Researcher: Which surface of the flagellar protein FliS does this 82-residue minibinder cover?

The target is: MNINDKDARVKYIRALERFLGSCVSALKNENFDFVLFVKRAEKGLKTLRKVDPVRLDSTYTNLLQNYVNLVSNSIINLEEIDIEETHKRLLKEANLLEKEKYRGNYKKDKHKAQGFDDGY

The starting binder is: SLMETVKALKRIFFKIFRLVIVEDDEDIEDQLVSINSKIMSARRKVKNGSASDEEIIEELEEILSLLVELYPSVIKFLKENA

Folding the sequences together gives this model.
């Protein structure tokens, strides 16, 4: 259960990152197809909803959650969607998120969640 | 206008897509991918002015034909899996 909140945080962050990676893989495909992207994103959102959410408080992890919401909201109104603008926006935001990853904030939170400082 | 026709076909397409979005039928998926690709191509040609009106009309007619062929298959599939 949640006896170790650090493990729950790592599990949730990994689930968010797996979702991001799946989306980015499809978005960067040379033969990008929006139909396949929507199917992949919806399947990924279903999988993500099975993971218990944990409060995240670093810049990177908040941006990661915001990206998930951006994808979810972008595919709600497919009949009125501008596919090319949506593709560009999702790639741009993913690139910005990847740049924030290298600032190190999320790595601190992830290692903390694994519990290696002390307790010992 | 040609762009209004592309938008209308796109709306029809996504209504059909919403009916089957969670299905894993490969034949329907391939048809959906093909139709979307043709809609995007036609949209770009209209937007960029990169093709004659006759060429674009032929592409729009092909898209419409594919949507007509897809609709009965989609209805049959949904009935069989209800």
């Amino acid at each position: 259960m949640n006896i170790n909140d650090k493990d729950a945080r790592v599990k949730y962050i990994r689930a968010l990152e797996r979702f991001l990676g799946s989306c980015v893989s499809a978005l960067k495909n040379e033969n990008f197809d929006f139909v396949l992207f929507v199917k992949r994103a919806e399947k990924g959102l279903k999988t993500l909803r099975k993971v218990d959410p944990v409060r995240l408080d670093s810049t990177y992890t908040n941006l990661l959650q915001n990206y998930v919401n951006l994808v979810s909201n972008s595919i709600i109104n497919l009949e009125e969607i501008d596919i090319e603008e949506t593709h560009k926006r999702l790639l741009k935001e993913a690139n910005l998120l990847e740049k924030e990853k290298y600032r190190g904030n999320y790595k601190k939170d992830k290692h903390k969640a694994q519990g290696f400082d002390d307790g010992y | 206008s040609l762009m209004e026709t592309v938008k209308a076909l796109k709306r029809i397409f996504f209504k059909i897509f919403r009916l089957v979005i969670v299905e894993d039928d490969e034949d329907i998926e391939d048809q959906l991918v093909s139709i979307n690709s043709k809609i995007m191509s036609a949209r770009r040609k209209v937007k960029n002015g990169s093709a004659s009106d006759e060429e674009i009309i032929e592409e729009l007619e092909e898209i419409l034909s594919l949507l007509v062929e897809l609709y009965p298959s989609v209805i049959k599939f949904l009935k069989e899996n209800a």

Modeller: It covers a helical face carrying target Phe34, Val35, Leu36, Val38, Lys39, Glu42 and Lys43, and a neighbouring acidic loop, Leu78 to Asp82, that leads into Ile83 and Glu84. The binder meets it with its first two helices and the loop between them. All structures and effects on binding here are computed, with none measured in an experiment.

Researcher: The first round is Arg18Lys, in the binder's first helix, where the arginine hydrogen-bonds to the backbone of target Ile76. What happens?

Modeller: It is a large predicted gain and becomes the running best. Lys18 rests against target Leu78 and forms a salt bridge with target Glu79, while the binder's loop adds contacts with target Val38, Lys39 and Lys43. Pairing with that glutamate probably helps seat the binder.

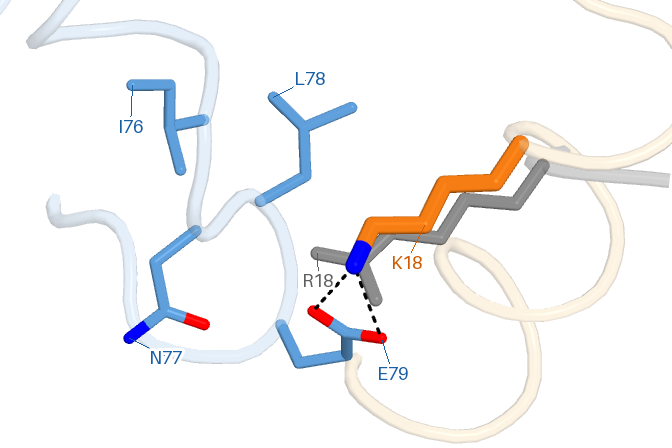
Arg18Lys, with the old side chain gray, the new one orange, and target Ile76, Leu78 and Glu79 blue. The close-ups each come from a single predicted structure, whose polar contacts are dashed; the text goes by what most predictions agree on, which may be fewer bonds.

Researcher: What about Lys15Ala/Leu32Asn? The lysine touches target Glu79, and the leucine, in the second helix, target Val35.

Modeller: The pair is expected to reduce affinity sharply, and no reliable complex emerges. A polar amide may suit the valine poorly, but losing a positive charge beside the acidic loop could also be responsible.

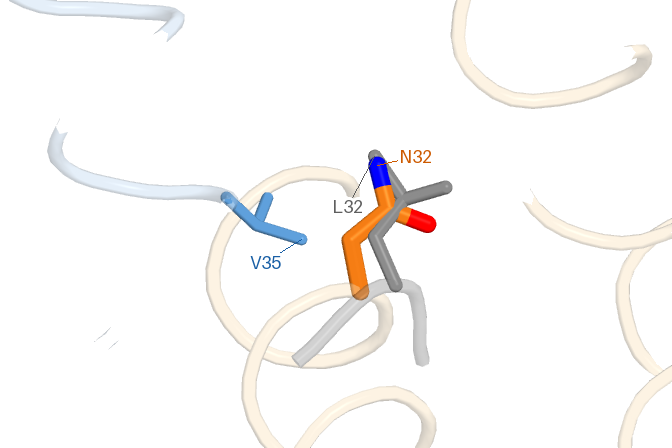
Leu32Asn beside target Val35.

Researcher: Arg11Ser/Phe14Ile/Val33Ile changes an arginine contacting target Glu79 and Glu80, a phenylalanine among target Phe34, Leu78, Glu79 and Ile83, and a valine against target Asp33, Val35 and Leu36. How does it fare?

Modeller: It is a far poorer predicted binder, with no dependable placement. Isoleucine may not fill the space the ring occupies, though the three effects cannot be separated.

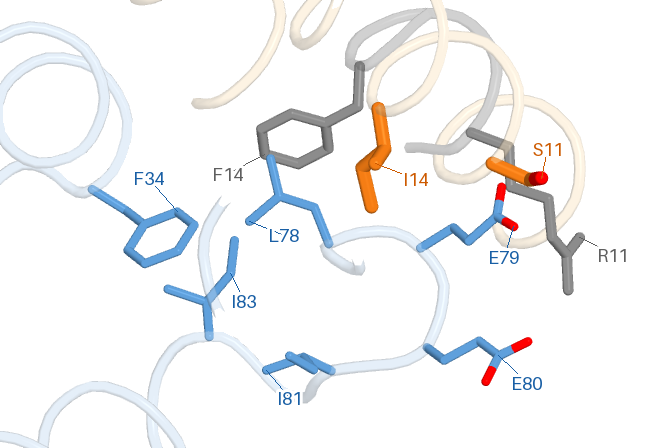
Phe14Ile and Arg11Ser with target Phe34, Leu78, Glu79, Glu80 and Ile83.

Researcher: And Phe17Leu/Asn36Leu? Both old residues touch target Val35, and the phenylalanine also reaches target Val38, Lys39 and Leu78.

Modeller: A large predicted loss, leaving the binder's position uncertain. Both replacements are hydrophobic, which suggests that this patch needs a particular shape as well as nonpolar surface.

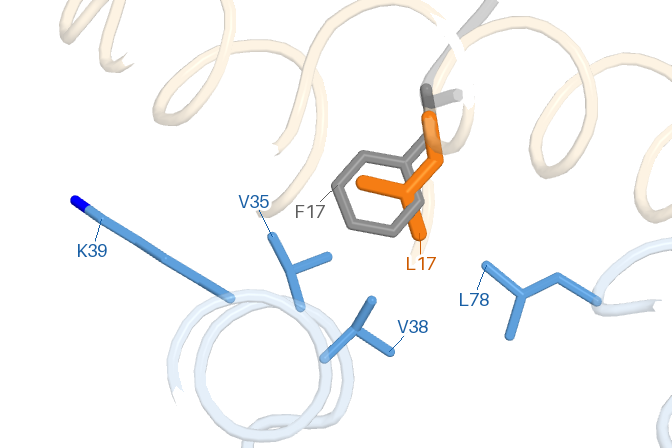
Phe17Leu among target Val35, Val38, Lys39 and Leu78.

Researcher: In Arg11Tyr/Glu23Trp, the arginine lies against target Glu79 and pairs with target Glu80, while the loop glutamate has a backbone hydrogen bond to target Lys39. What follows?

Modeller: This is expected to hurt. Binder Trp23 keeps the backbone bond and Tyr11 still touches target Glu79, but the salt bridge goes, as does binder Leu32's contact with target Val35. Those losses may outweigh new polar contacts from binder Lys15 and Lys18.

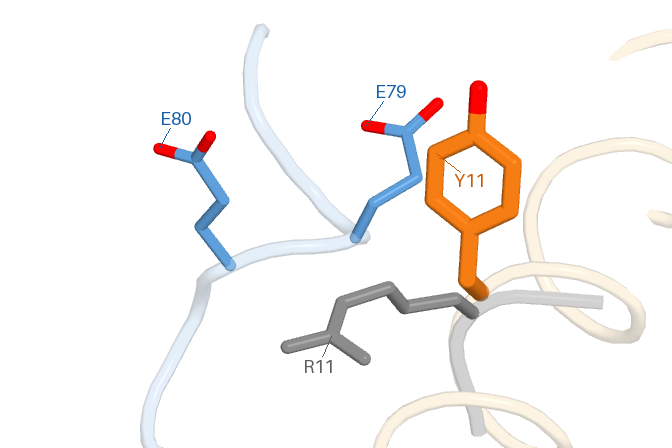
Arg11Tyr beside target Glu79 and Glu80.

Researcher: Lys15Ser/Asp24Glu alters the lysine resting on target Glu79 and a loop aspartate paired with target Lys43. What is the outcome?

Modeller: Affinity is expected to fall considerably. Binder Ser15 makes no lasting contact, and Glu24 only grazes target Lys39 and Lys43. Keeping a charge evidently does not guarantee keeping its salt bridge, although either substitution could drive the loss.

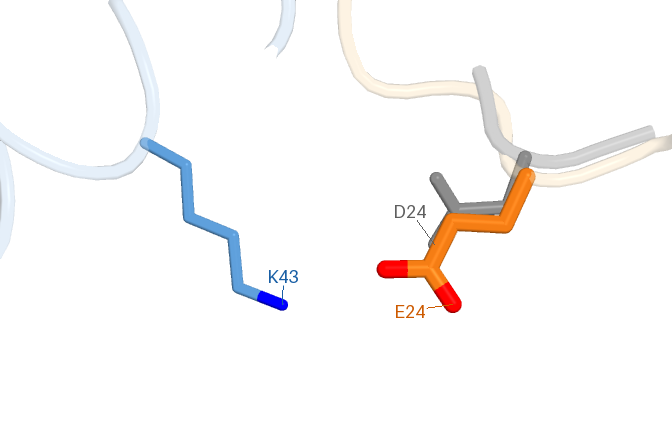
Asp24Glu near target Lys43.

Researcher: What does Met40Ser do? That methionine reaches from the second helix to target Ile83 and Glu84.

Modeller: It makes a much poorer predicted binder. Serine scarcely reaches target Ile83, and binder Glu29 loses its salt bridge to target Lys39. The long nonpolar side chain probably anchors this helix by covering the isoleucine.

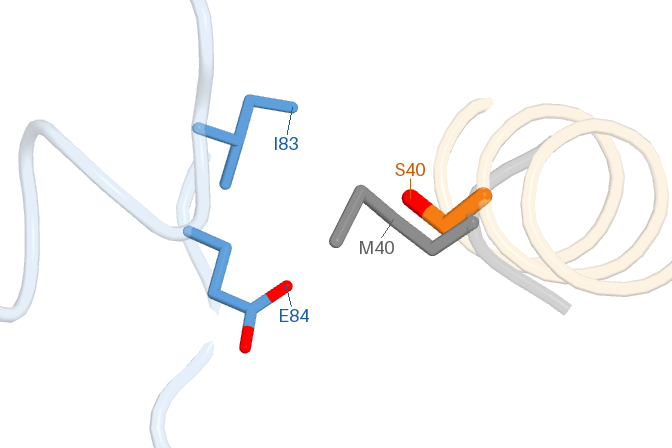
Met40Ser opposite target Ile83 and Glu84.

Researcher: Take Lys10Leu/Arg44Asn. The lysine hydrogen-bonds to the backbone of target Ile81, and the arginine pairs with target Glu84.

Modeller: Together they are expected to hurt badly, and the binder finds no convincing position. Leucine's side chain cannot donate a hydrogen bond and asparagine is short and neutral, so both links to this acidic region are plausibly lost.

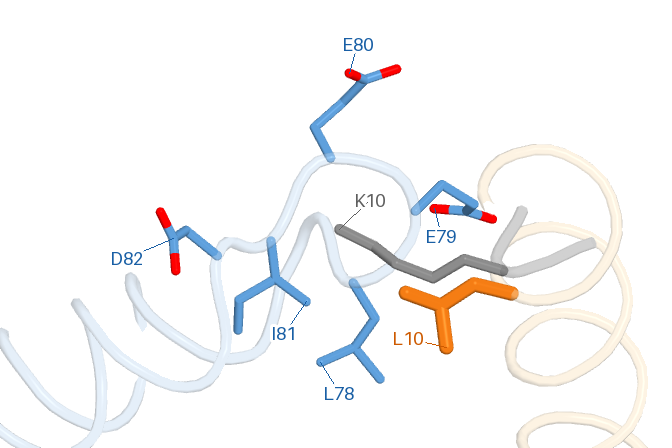
Lys10Leu beside the target loop from Leu78 to Asp82.

Researcher: How about Phe14His/Phe17Trp? Between them, these rings cover target Phe34, Val35, Val38, Leu78 and Ile83.

Modeller: The predicted loss is large, with no trustworthy arrangement to inspect. Histidine is more polar and tryptophan bulkier, so being aromatic seems insufficient at one or both positions.

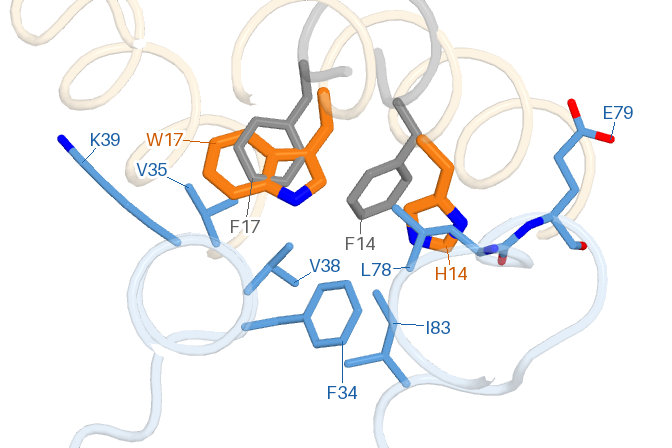
Phe14His and Phe17Trp with target Phe34, Val35, Val38, Leu78 and Ile83.

Researcher: Lys18Arg/Met40Gln/Arg43Tyr replaces the lysine paired with target Glu79, the methionine on target Ile83 and Glu84, and an arginine bridging target Asp82 and Glu84. Where does that land?

Modeller: It is expected to reduce affinity greatly. Binder Arg18 trades target Glu79 for Glu42 and the Ile75 backbone. The glutamine retains only target Ile83, the tyrosine just brushes target Asp82, and the binder's loop contacts shift. Losing several charge pairs with the acidic stretch is a likely cause.

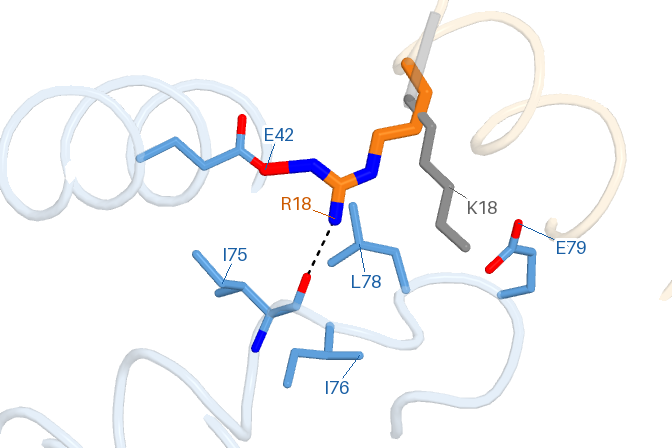
Lys18Arg with target Glu42, Ile75, Leu78 and Glu79.

Researcher: The running best still carries only Arg18Lys. What of Ser37Lys/Asn48Tyr/Glu61Lys, in the second and third helices, where none of the old residues consistently touches the target?

Modeller: That gives a better predicted binder, and all three are carried forward. Binder Lys37 grazes target Asp33, the other two stay out of contact, and binder Met40 loses its touch on target Glu84. The contacts do not explain the gain.

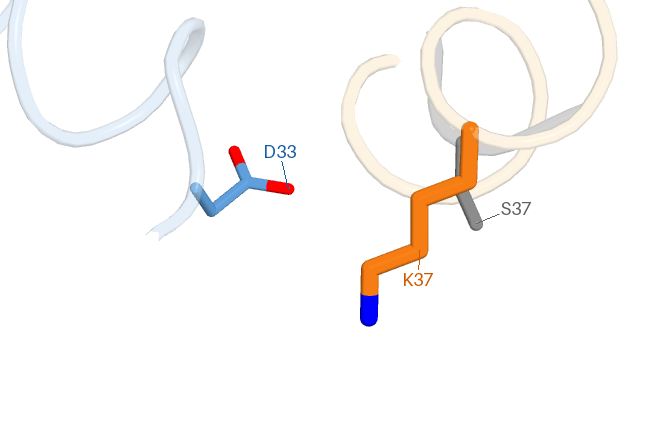
Ser37Lys near target Asp33.

Researcher: Consider Ile21Arg/Val22Asp/Asn36Phe. The isoleucine touches target Val38 and Glu42, with a backbone bond to target Lys39. The valine skims target Lys39, Glu42 and Lys43, and the asparagine meets target Val35.

Modeller: This is a heavy predicted loss, without a credible bound structure. New charges may disturb the binder's loop, or the ring may crowd its second helix against the target.

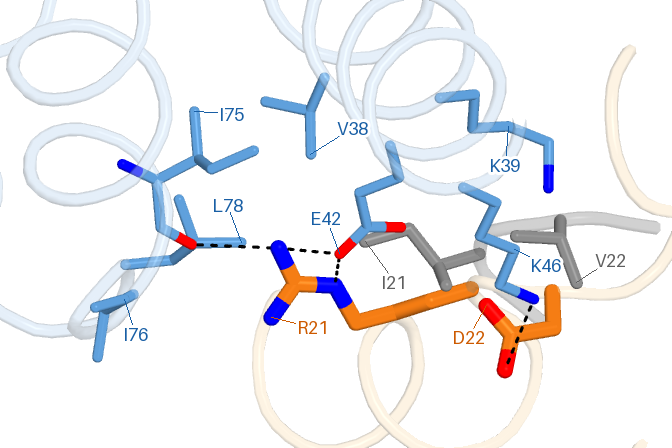
Ile21Arg and Val22Asp with target Val38, Lys39, Glu42 and Lys46.

Researcher: And Asn36Val alone, at that contact with target Val35?

Modeller: It is expected to hurt substantially. The new valine only brushes target Phe34, Val35 and Ile83, while binder Phe13, Phe17 and Ile21 lose contact with target Val35, Lys39 and Val38, respectively. Asparagine's particular shape and polarity may let the surrounding interface settle.

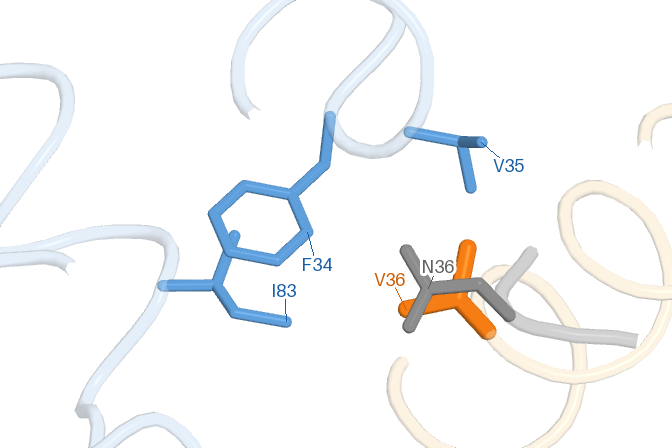
Asn36Val facing target Phe34, Val35 and Ile83.

Researcher: Lys18Arg/Arg44Asn changes the residues salt-bridged to target Glu79 and Glu84, respectively. What is predicted?

Modeller: Predicted affinity is essentially unchanged, so the running best stays. Asparagine hardly reaches target Glu84, but binder Arg18 both bonds to the target's Ile76 backbone and pairs with its Glu79. The earlier arginines here lack that pairing, suggesting that the bridge matters more than which basic residue supplies it.

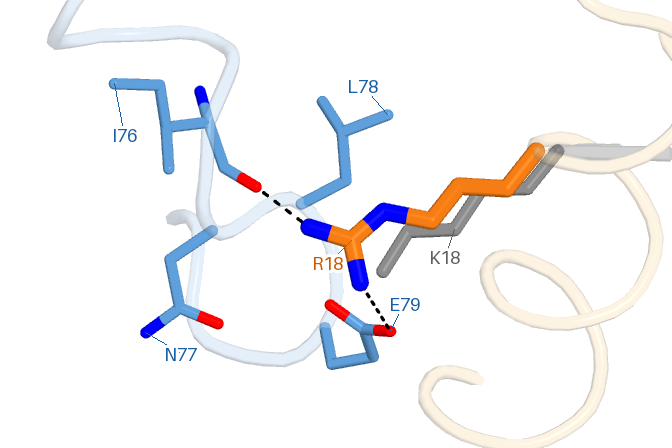
Lys18Arg alongside target Ile76, Leu78 and Glu79.

Researcher: In Ile12Thr/Val22Leu, the first-helix isoleucine has no stable target contact, and the loop valine skims target Lys39, Glu42 and Lys43. How does this compare?

Modeller: It is expected to enhance affinity and becomes the running best. Binder Leu22 lies against target Glu42 and Lys43, while Thr12 stays clear and Ile21 lets go of target Val38. Leucine's extra reach may cover the carbon stems of those charged side chains, though its effect is not isolated.

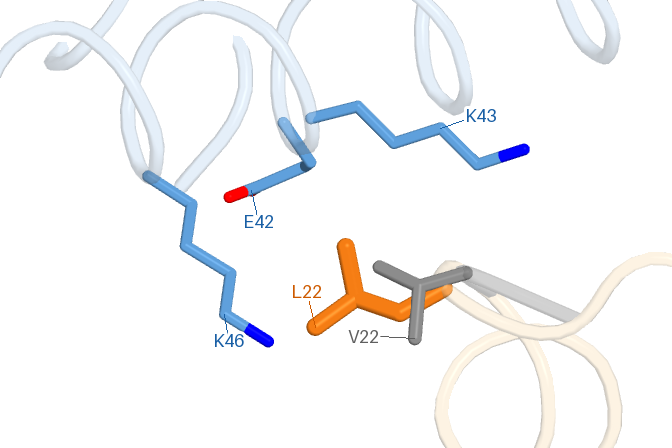
Val22Leu beside target Glu42, Lys43 and Lys46.

Researcher: Val20Ala/Leu22Phe changes that leucine on target Glu42 and Lys43, plus a first-helix valine lightly touching target Lys39. What results?

Modeller: A far poorer predicted binder, whose placement is unresolved. The ring may be too bulky, or the valine may support the binder's own fold where the helix ends.

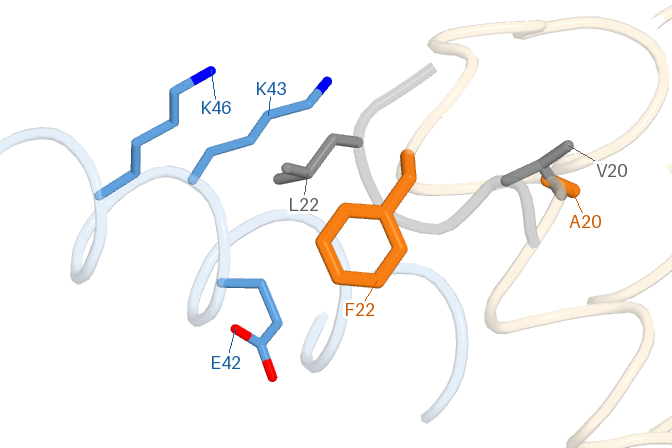
Leu22Phe and Val20Ala, overlaid on the earlier design's pose, with target Glu42, Lys43 and Lys46.

Researcher: What about Arg11Lys/Val20Glu? The arginine now rests on target Glu79, and the valine still grazes target Lys39.

Modeller: The pair is expected to reduce affinity markedly. Binder Lys11 gains a salt bridge with target Glu80, but Glu20 finds no steady partner and binder Leu22 slips off target Lys43. A disturbed loop may cost more than the added charge pairing returns.

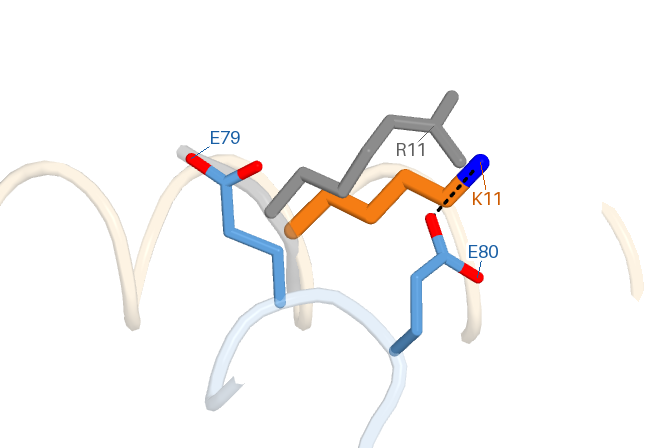
Arg11Lys next to target Glu79 and Glu80.

Researcher: And Glu29Tyr/Asn36Tyr? The second-helix glutamate lies on target Leu36 and pairs with target Lys39, while the asparagine touches target Val35.

Modeller: That is a large predicted loss, with no well-defined complex. Tyrosine cannot replace the negative charge at binder position 29 and may not fit at position 36, and either could account for it.

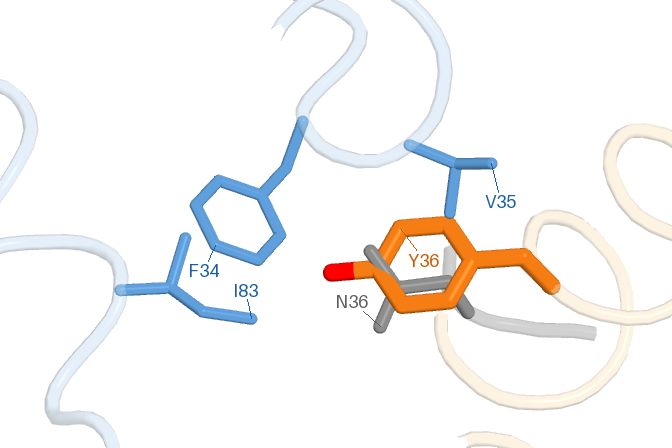
Asn36Tyr with target Phe34, Val35 and Ile83.

Researcher: Which design comes out best overall?

Modeller: The one carrying Ile12Thr/Arg18Lys/Val22Leu/Ser37Lys/Asn48Tyr/Glu61Lys. It is a far better predicted binder than the start, and its interface is modelled with confidence.

Its sequence is: SLMETVKALKRTFFKIFKLVILEDDEDIEDQLVSINKKIMSARRKVKYGSASDEEIIEELKEILSLLVELYPSVIKFLKENA

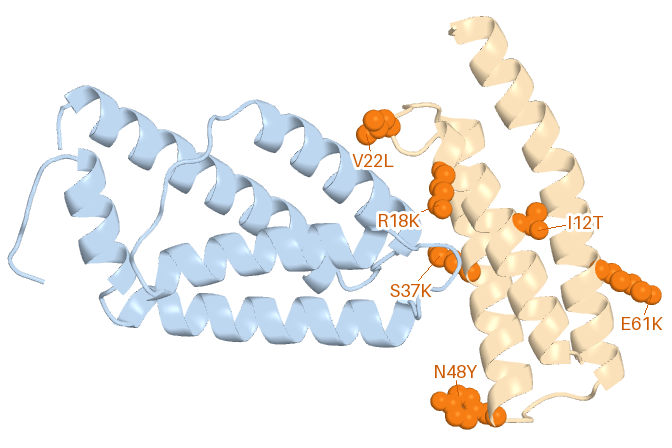
The whole final complex, with the target pale blue, the binder pale orange and side chains that differ from the start as orange spheres.

Researcher: So what does this target want from a binder?

Modeller: The predictions favor a closely fitted hydrophobic centre. Binder Phe13, Phe14, Phe17, Val33 and Met40 cover the patch formed by target Phe34, Val35, Leu36, Val38, Leu78 and Ile83, with a small polar asparagine at binder position 36. At the edge, a leucine at binder position 22 reaches target Glu42 and Lys43.

Around that centre, they favor complementary charges. The best supported is a basic residue at binder position 18 that pairs with target Glu79. Binder Lys10 holds the backbone of target Ile81, while binder Asp24 and Glu29 meet target Lys43 and Lys39. Binder Arg44's bridge to target Glu84 appears more dispensable.

The clearest things to avoid are serine at binder position 40 and valine at position 36, each a large predicted loss on its own. Combined substitutions also argue, less directly, against replacing binder Phe14 or Phe17, shortening Lys15, changing Val20 or putting bulky residues at position 36. In these predictions, added hydrophobicity or a new salt bridge does not by itself make a better binder, and the side chain also needs the length and shape to suit its site.